# Minibinder changes against a bacterial DUF5615 domain-containing protein

The target is a DUF5615 domain-containing protein from bacteria.

Target sequence: MRILADESVAGFIVERLRQDGHHVTFVAETLPGAPDQGVLSAALTESAVLLTADKDFGELVVRLGLETKGVVLTRLSGLPEAAQCNAVSVVFGNHGGELLGSFAVVAPGVVRIRPIGPGR

Starting binder sequence: SVTEEELERELELSFAQFGFTEKEKAKMTAAFKKVMEKVDLGDAEAISDALRASFEKMRGKGELSEESADFLDDFKIFMLILERQ

Predicted starting complex, target first:
Amino acid sequence: MRILADESVAGFIVERLRQDGHHVTFVAETLPGAPDQGVLSAALTESAVLLTADKDFGELVVRLGLETKGVVLTRLSGLPEAAQCNAVSVVFGNHGGELLGSFAVVAPGVVRIRPIGPGR
Amino acid sequence: SVTEEELERELELSFAQFGFTEKEKAKMTAAFKKVMEKVDLGDAEAISDALRASFEKMRGKGELSEESADFLDDFKIFMLILERQ
């Protein structure tokens, strides 16, 4: 699926998702230092789900009612690199359809997905 | 409109994301119930602000871990989603 990873996402996660066959745009490579609204706009323009470790994106989208293809927040920083990659790989591989238009949290042993509703 | 039962369910789902002790969960739940008595159930901003103030006080006393801040960040987002329904 199409994924845009903001600068908070570790490069090894981006690499794993590309190996899985997803189309991943990484903000650290393409738009370093982009403000949050620019990142959200880029994700929407590319029809991509936003992948981030920064909670501010989820709040910004929901509070302001912004249009999104979905937001995935990771809380995985305490895990070994391989475990972080596996958790993210599983959520996009097994729950990809559910992520569309949703706010999701991926934490150790937990995946929580909630439809946001229309952002109009 | 948002009911107390919906917010209580949201609280329990948010606890599942973290590894708080039973003592920590009891303190957080007690603070939550106290806030619910004083604040509009459909006002996620006001609920979040009141809980954050209470949790910051408990963290200062060593009664809650720093993860309680992350808990509130996530809980606020889920409350905001609930309000949109």
């Amino acid at each position: 699926m199409r994924i845009l990873a903001d600068e908070s996402v570790a490069g090894f996660i981006v690499e794993r998702l590309r190996q899985d066959g997803h189309h991943v745009t990484f903000v650290a490579e393409t738009l370093p230092g982009a403000p949050d609204q620019g990142v959200l706009s880029a994700a929407l323009t590319e029809s991509a789900v936003l992948l981030t470790a920064d909670k501010d994106f989820g709040e910004l989208v929901v509070r302001l009612g912004l249009e999104t293809k979905g937001v995935v927040l990771t809380r995985l920083s305490g895990l070994p690199e391989a475990a972080q990659c596996n958790a993210v790989s599983v959520v996009f591989g097994n729950h990809g359809g559910e992520l569309l238009g949703s706010f999701a949290v991926v934490a150790p042993g937990v995946v929580r997905i909630r439809p946001i509703g229309p952002g109009r | 409109s948002v009911t107390e039962e919906e917010l209580e369910r949201e609280l329990e789902l948010s606890f599942a994301q973290f590894g708080f002790t039973e003592k920590e969960k009891a303190k957080m739940t007690a603070a939550f119930k106290k806030v619910m008595e004083k604040v509009d159930l459909g006002d996620a901003e006001a609920i979040s602000d009141a809980l954050r103030a209470s949790f910051e006080k408990m963290r200062g006393k060593g009664e809650l871990s720093e993860e309680s801040a992350d808990f509130l960040d996530d809980f606020k987002i889920f409350m905001l989603i609930l309000e949109r329904q």

All structures and effects on binding described here are computed predictions, and none has been measured.

## Mutant 1: L13G/F55L

L13G/F55L is predicted to make the binder more potent than the starting design. Binder L13, in helix 1, rests against target R112, which the glycine only grazes. Binder Q17 now reaches target V105, perhaps because removing the leucine lets helix 1 settle differently. Position 55, in helix 3, makes no lasting target contact with either side chain, but it could act through the fold, so neither change can claim the gain alone. This mutant becomes the template for further changes.

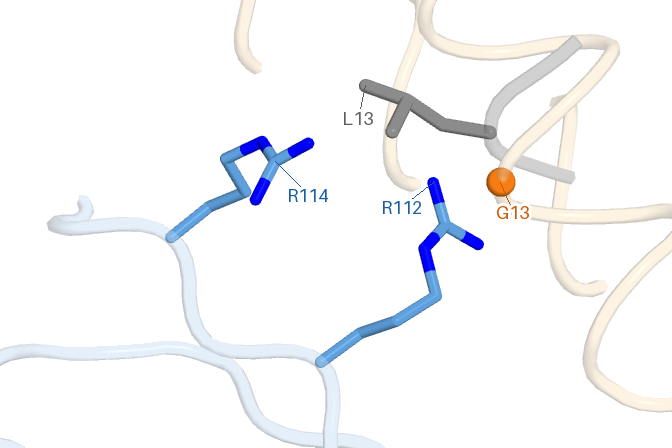
L13G beside target R112 and R114, with the old side chain in gray, the new one in orange and target residues in blue. These views use one predicted model apiece and draw its polar contacts as dashes; the text follows the consensus of the predictions, so the two can differ.

## Mutant 2: E10L/F78Y

Modelling E10L/F78Y suggests much poorer binding than the template's. Binder E10, in helix 1, forms salt bridges with target R112 and R114, which leucine cannot do. Binder F78, in helix 4, lies against target strand residues F103, V105, R112 and R114, and tyrosine keeps only R114. Its hydroxyl may be unwelcome on that partly hydrophobic surface, although the lost charge could account for much of the damage. The template stays as it is.

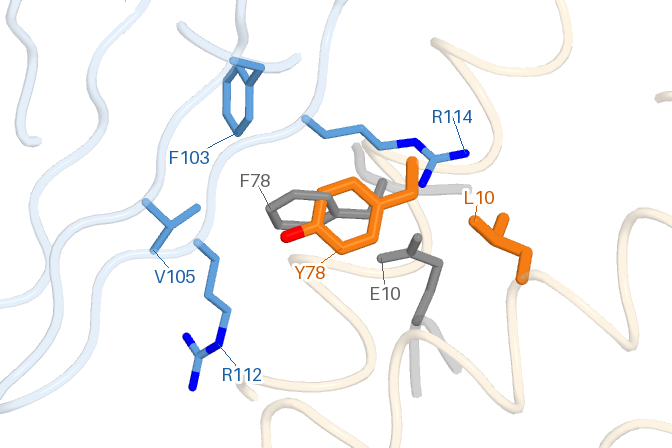
F78Y and E10L with target F103, V105, R112 and R114.

## Mutant 3: E10D/S14A

With E10D/S14A, predicted binding appears greatly diminished. In the template, both helix 1 residues hold target R112, E10 by a salt bridge and S14 by a hydrogen bond. Aspartate keeps the charge but is a methylene shorter, and alanine has no hydroxyl. The mutant cannot be placed reliably on the target, so a weakened grip on the arginine is only an inference from the old contacts.

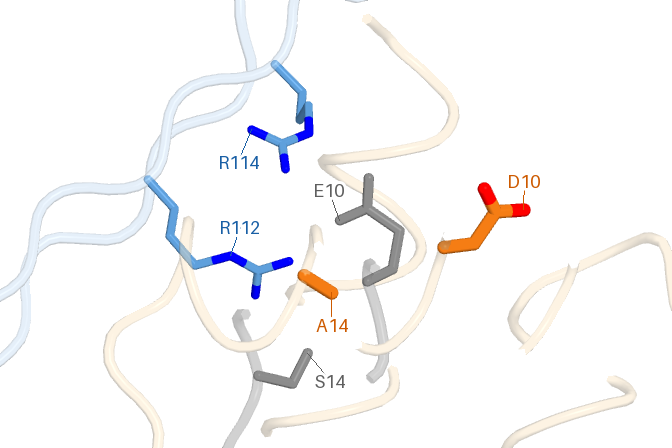
E10D and S14A, laid onto the template's pose, near target R112 and R114.

## Mutant 4: E83F/R84L

The short version for E83F/R84L: binding is expected to be far worse. Near the end of helix 4, binder R84 donates hydrogen bonds to the backbone of target V62 and G117. The leucine side chain has no donor and merely brushes target V62 and R120. Binder position 83 stays off the target either way. The lost backbone bonds are the more direct explanation, though the phenylalanine may carry its own cost.

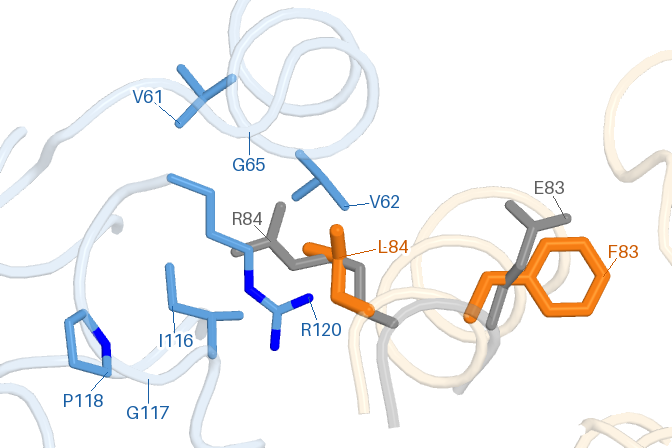
R84L and E83F with the target surface around V62, G117 and R120.

## Mutant 5: S14G/I77L

Predicted binding deteriorates sharply after S14G/I77L. In helix 4, leucine at position 77 meets the same target residues as isoleucine, namely G58, E59 and F103. The clearer loss is at binder position 14, where glycine gives up the hydrogen bond to target R112 and may also loosen helix 1. Still, leucine branches differently from isoleucine, and having the same neighbours does not guarantee the same fit.

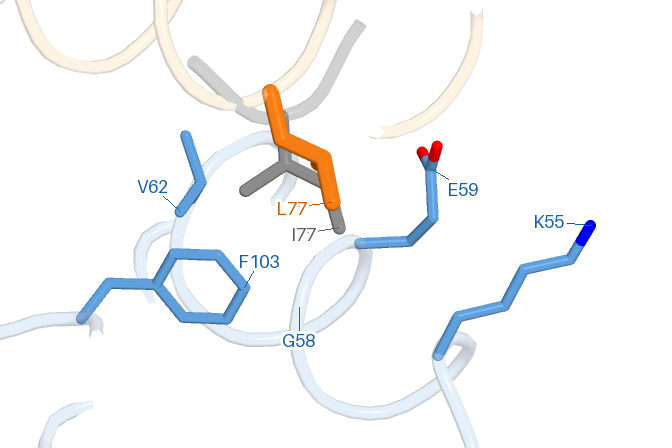
I77L among target K55, G58, E59, V62 and F103.

## Mutant 6: E10S/Q17M

In the model, E10S/Q17M leaves the binder far less sticky toward the target. Serine cannot replace the salt bridges from binder E10 to target R112 and R114. Methionine, further along helix 1, cannot reproduce the hydrogen bond from Q17 to that same R112. No dependable bound arrangement emerges, so we cannot tell whether the methionine would find useful hydrophobic contacts by itself.

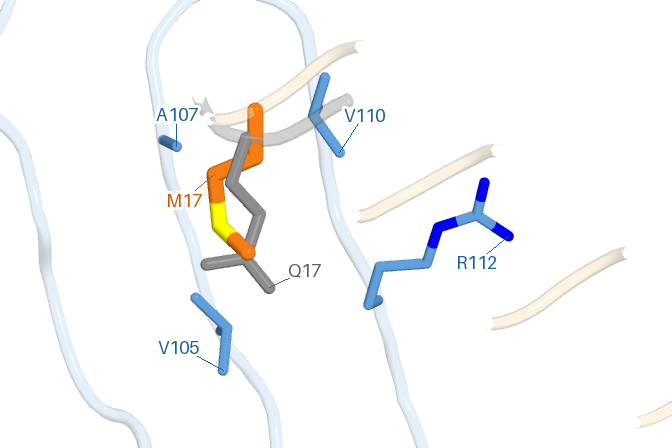
Q17M with target V105, A107, V110 and R112.

## Mutant 7: K76R/Q85R

K76R/Q85R is computed to render the binder much less potent. Binder K76, in helix 4, lies along target E59 and pairs with its charge, close to the positive target R63. Arginine keeps the salt bridge and the unfavorable neighbour but loses the packing. At the binder's C terminus, position 85 trades a glancing contact with target P115 for one with G119. Binder Q17 also slips off target V105, yet these modest differences hardly explain so large a drop.

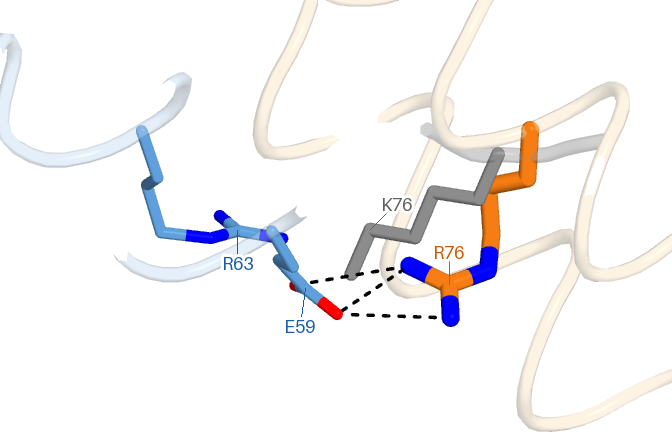
K76R beside target E59 and R63.

## Mutant 8: E10L/E83N

The prediction for E10L/E83N points to far poorer binding. Binder position 83 has no stable target contact before or after, whereas L10 forfeits the salt bridges to target R112 and R114. Helix 4 suffers too, with binder I77 losing target G58 and binder F78 losing target F103. E10L has now fared badly with different partner changes, which strengthens the case for glutamate without isolating it.

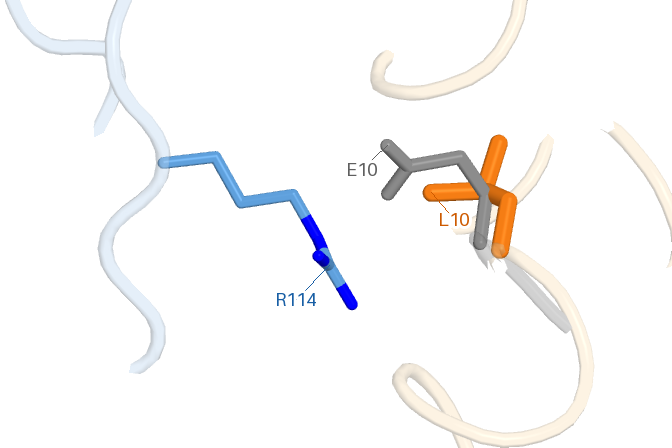
E10L near target R114, with the old binder laid onto the new pose.

## Mutant 9: S1D/Q85A

In the presence of S1D/Q85A, modelled binding appears severely diminished. These are the binder's terminal residues: position 1 never settles on the target, and alanine at 85 loses only a light touch on target P115. Binder I77 and F78 let go of target G58 and F103 respectively, but the local contacts do not explain why. That is a reason for caution in reading the other large losses.

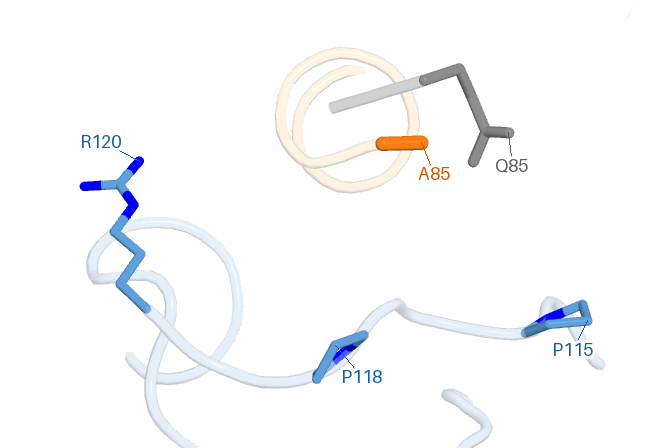
Q85A with target P115, P118 and R120.

## Mutant 10: A16Y/I77Y

For A16Y/I77Y, the prediction in brief is much worse binding. Both tyrosines add contacts. Binder Y16, in helix 1, leans on target V110, which alanine scarcely reaches, while Y77 adds target V62 and a hydrogen bond to the backbone of target E59. Meanwhile, binder Q17 loses its hydrogen bond to target R112, and binder K76 its packing against target E59. The rings may be making room for themselves at the expense of the surrounding fit.

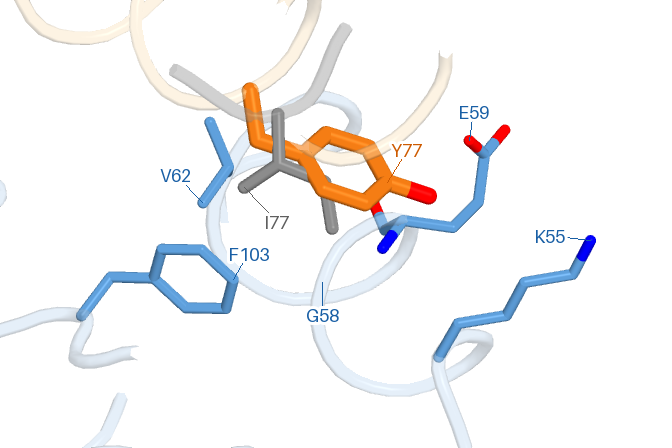
I77Y among target K55, G58, E59, V62 and F103.

## Mutant 11: I77V/R84I

After I77V/R84I, computed binding falls steeply. The binder shifts on the target, and the smaller V77 leaves target G58, E59 and F103 for K55, L73 and V105. Binder I84 sits against target V62 and R114, but its side chain cannot make arginine's hydrogen bonds to the backbone. Binder Q17 also loses its hold on target V105 and R112. The original pair plausibly helps keep helix 4 in register.

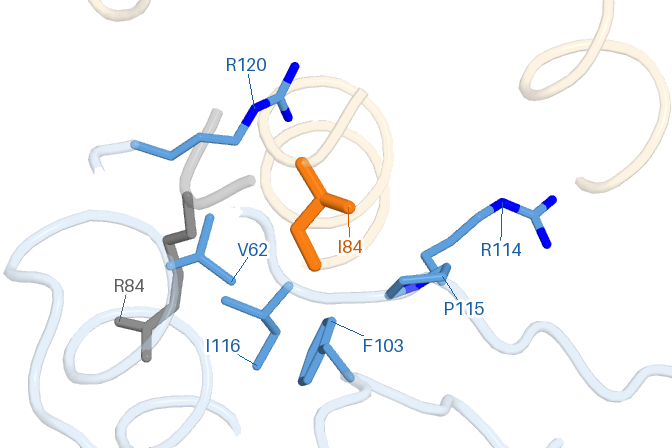
R84I near target V62, R114 and I116, with the old binder laid onto the new pose.

## Mutant 12: V2Y/F78V

V2Y/F78V is expected to make the binder much less sticky. Position 2, in the binder's N-terminal loop, has no persistent target contact in either form. Valine at 78 retains target R114 but loses F103, V105 and R112, presumably because it cannot cover the surface a phenyl ring does. Target R112 changes partners as well, leaving binder E10 and S14 for F18 and D74. This suggests that F78 helps position the arginine for helix 1.

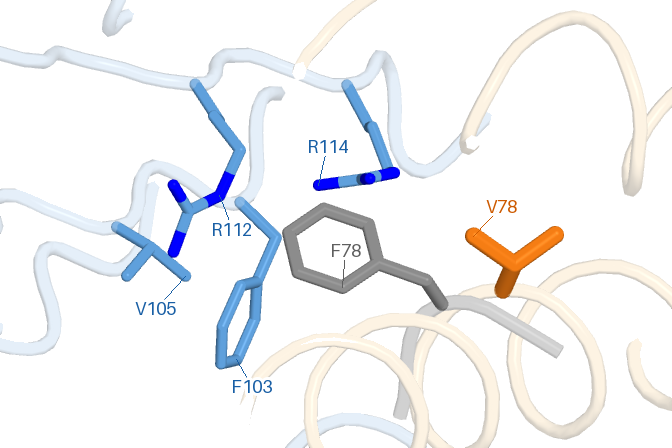
F78V with target F103, V105, R112 and R114.

## Mutant 13: F78L/E83Q

F78L/E83Q renders the binder far less potent in the prediction. Binder Q83, like the glutamate, has no regular partner on the target. Leucine at 78 is hydrophobic and larger than valine, yet it too keeps only target R114. Tyrosine, valine and leucine all shed the same contacts, so the site seems to prefer a flat ring without a polar tip, although each was tried alongside another change.

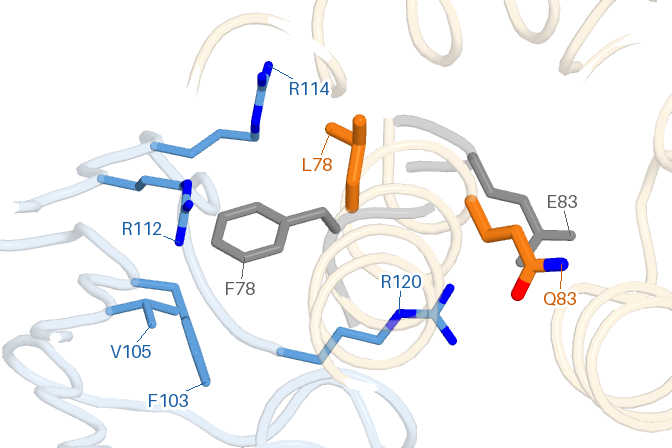
F78L and E83Q with target F103, V105, R112, R114 and R120.

## Mutant 14: S14Q/I77H

Modelling S14Q/I77H suggests a large loss of binding. Glutamine may be too long to reproduce the hydrogen bond from binder S14 to target R112. Histidine brings a polar ring to the spot where binder I77 nestles against target G58, E59 and F103. The mutant's placement is too uncertain to check either idea against new contacts.

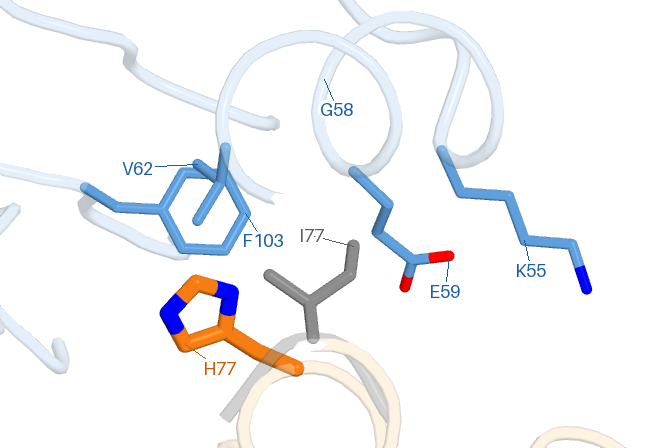
I77H with target K55, G58, E59, V62 and F103.

## Mutant 15: I77W/L80I

With I77W/L80I, binding appears much weaker in the model. Tryptophan keeps the isoleucine's partners, spreads onto target K55, V62 and L73, and hydrogen bonds to target E59. A turn along helix 4, binder I80 keeps target V62 and adds R63. However, binder Q17 switches its hydrogen bond from target R112 to R75, and binder D70 no longer lies against R75. As with tyrosine, extra bulk at 77 seems to disturb more than it contributes.

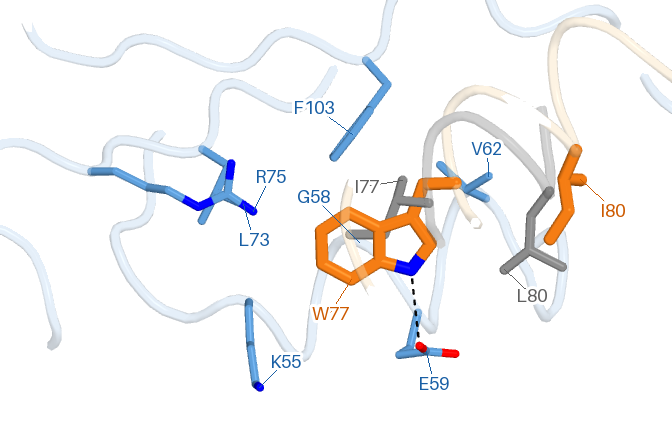
I77W and L80I with target residues including K55, E59, V62, L73 and F103.

## Mutant 16: E45G/D73A

The short version for E45G/D73A: far worse predicted binding. Binder E45, in helix 3, sits near the like charge of target E59 but also forms a salt bridge with target R63. Glycine removes the attraction along with the repulsion, and may destabilize the helix. In helix 4, A73 still touches target K55 but lacks aspartate's complementary charge. Either change could be responsible.

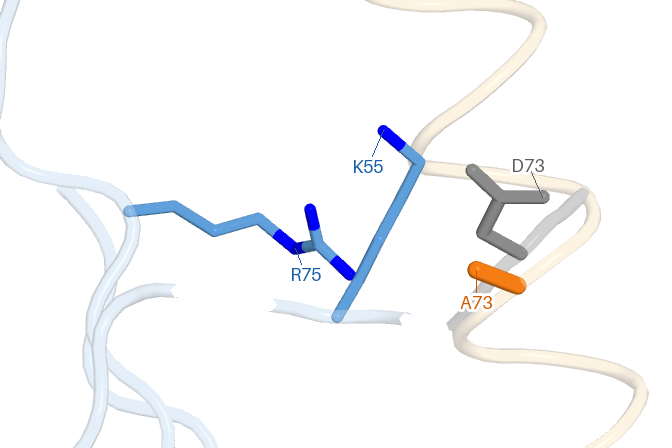
D73A near target K55 and R75.

## Mutant 17: Q17L/L80M

Predicted binding improves after Q17L/L80M. Binder L17 gives up the hydrogen bond to target R112 but stays against R112 and V105, and extends onto A107 and V110. These small hydrophobic strand residues are natural partners for leucine. In helix 4, where binder L80 meets only target V62, the longer, flexible methionine also lies along E59 and R63. Binder I81 gains target I116, and binder Q85 makes a backbone hydrogen bond with target R120. Broader packing at established sites probably explains the gain, though neither change is isolated. Both are carried forward.

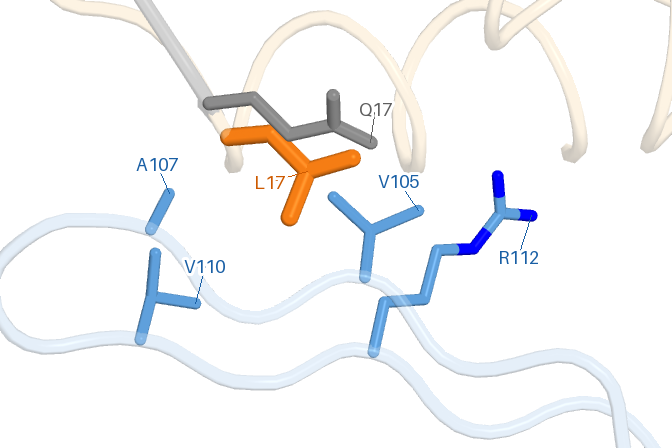
Q17L with target V105, A107, V110 and R112.

## The final design: L13G/Q17L/F55L/L80M

Mutant 17, which inherits the changes of mutant 1, is the best design overall. It is predicted to bind far better than the starting design, and its interface is modelled with confidence.

Final binder sequence: SVTEEELERELEGSFALFGFTEKEKAKMTAAFKKVMEKVDLGDAEAISDALRASLEKMRGKGELSEESADFLDDFKIFMMILERQ

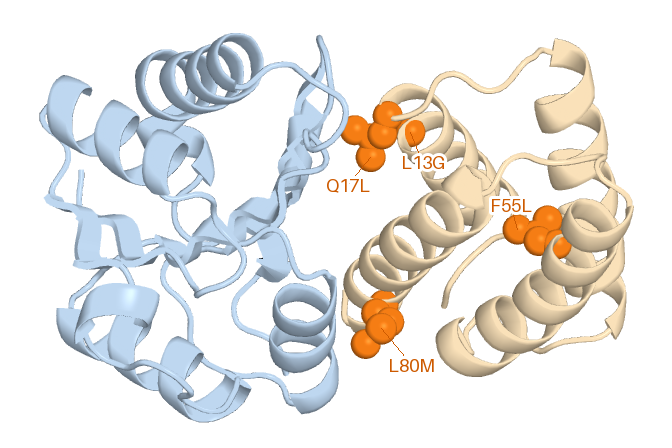
The whole final complex, with the target in pale blue, the binder in pale orange and the side chains that differ from the start as orange spheres.

## What this target wants from a binder

The predictions favor a closely fitted hydrophobic face on binder helix 4. I77 sits against target G58, E59 and F103, while F78 covers target F103, V105, R112 and R114. Binder M80 and I81 extend this face over target V62. On helix 1, they favor leucine at 17 for the target's V105, A107 and V110 patch, and they accommodate glycine at 13.

Around that core, the favored side chains are polar. Binder E10 pairs with target R112 and R114, and the small hydroxyl side chain of S14 also holds R112. Binder D70 and D74 pair with target R75, binder E45 with target R63, and binder K76 with target E59. Binder R84 supplies a hydrogen bond to the target backbone at V62.

The predictions argue against shortening or neutralizing binder E10, replacing S14 or F78, making 84 hydrophobic, or removing the acids at 45 and 73 together. At 77, no mutant carrying a ring or another aliphatic shape matches the template, even when it adds contacts. Because the changes all come in pairs, these preferences remain inferences, but together they favor extending the hydrophobic packing while preserving the core's fit and the salt bridges around it.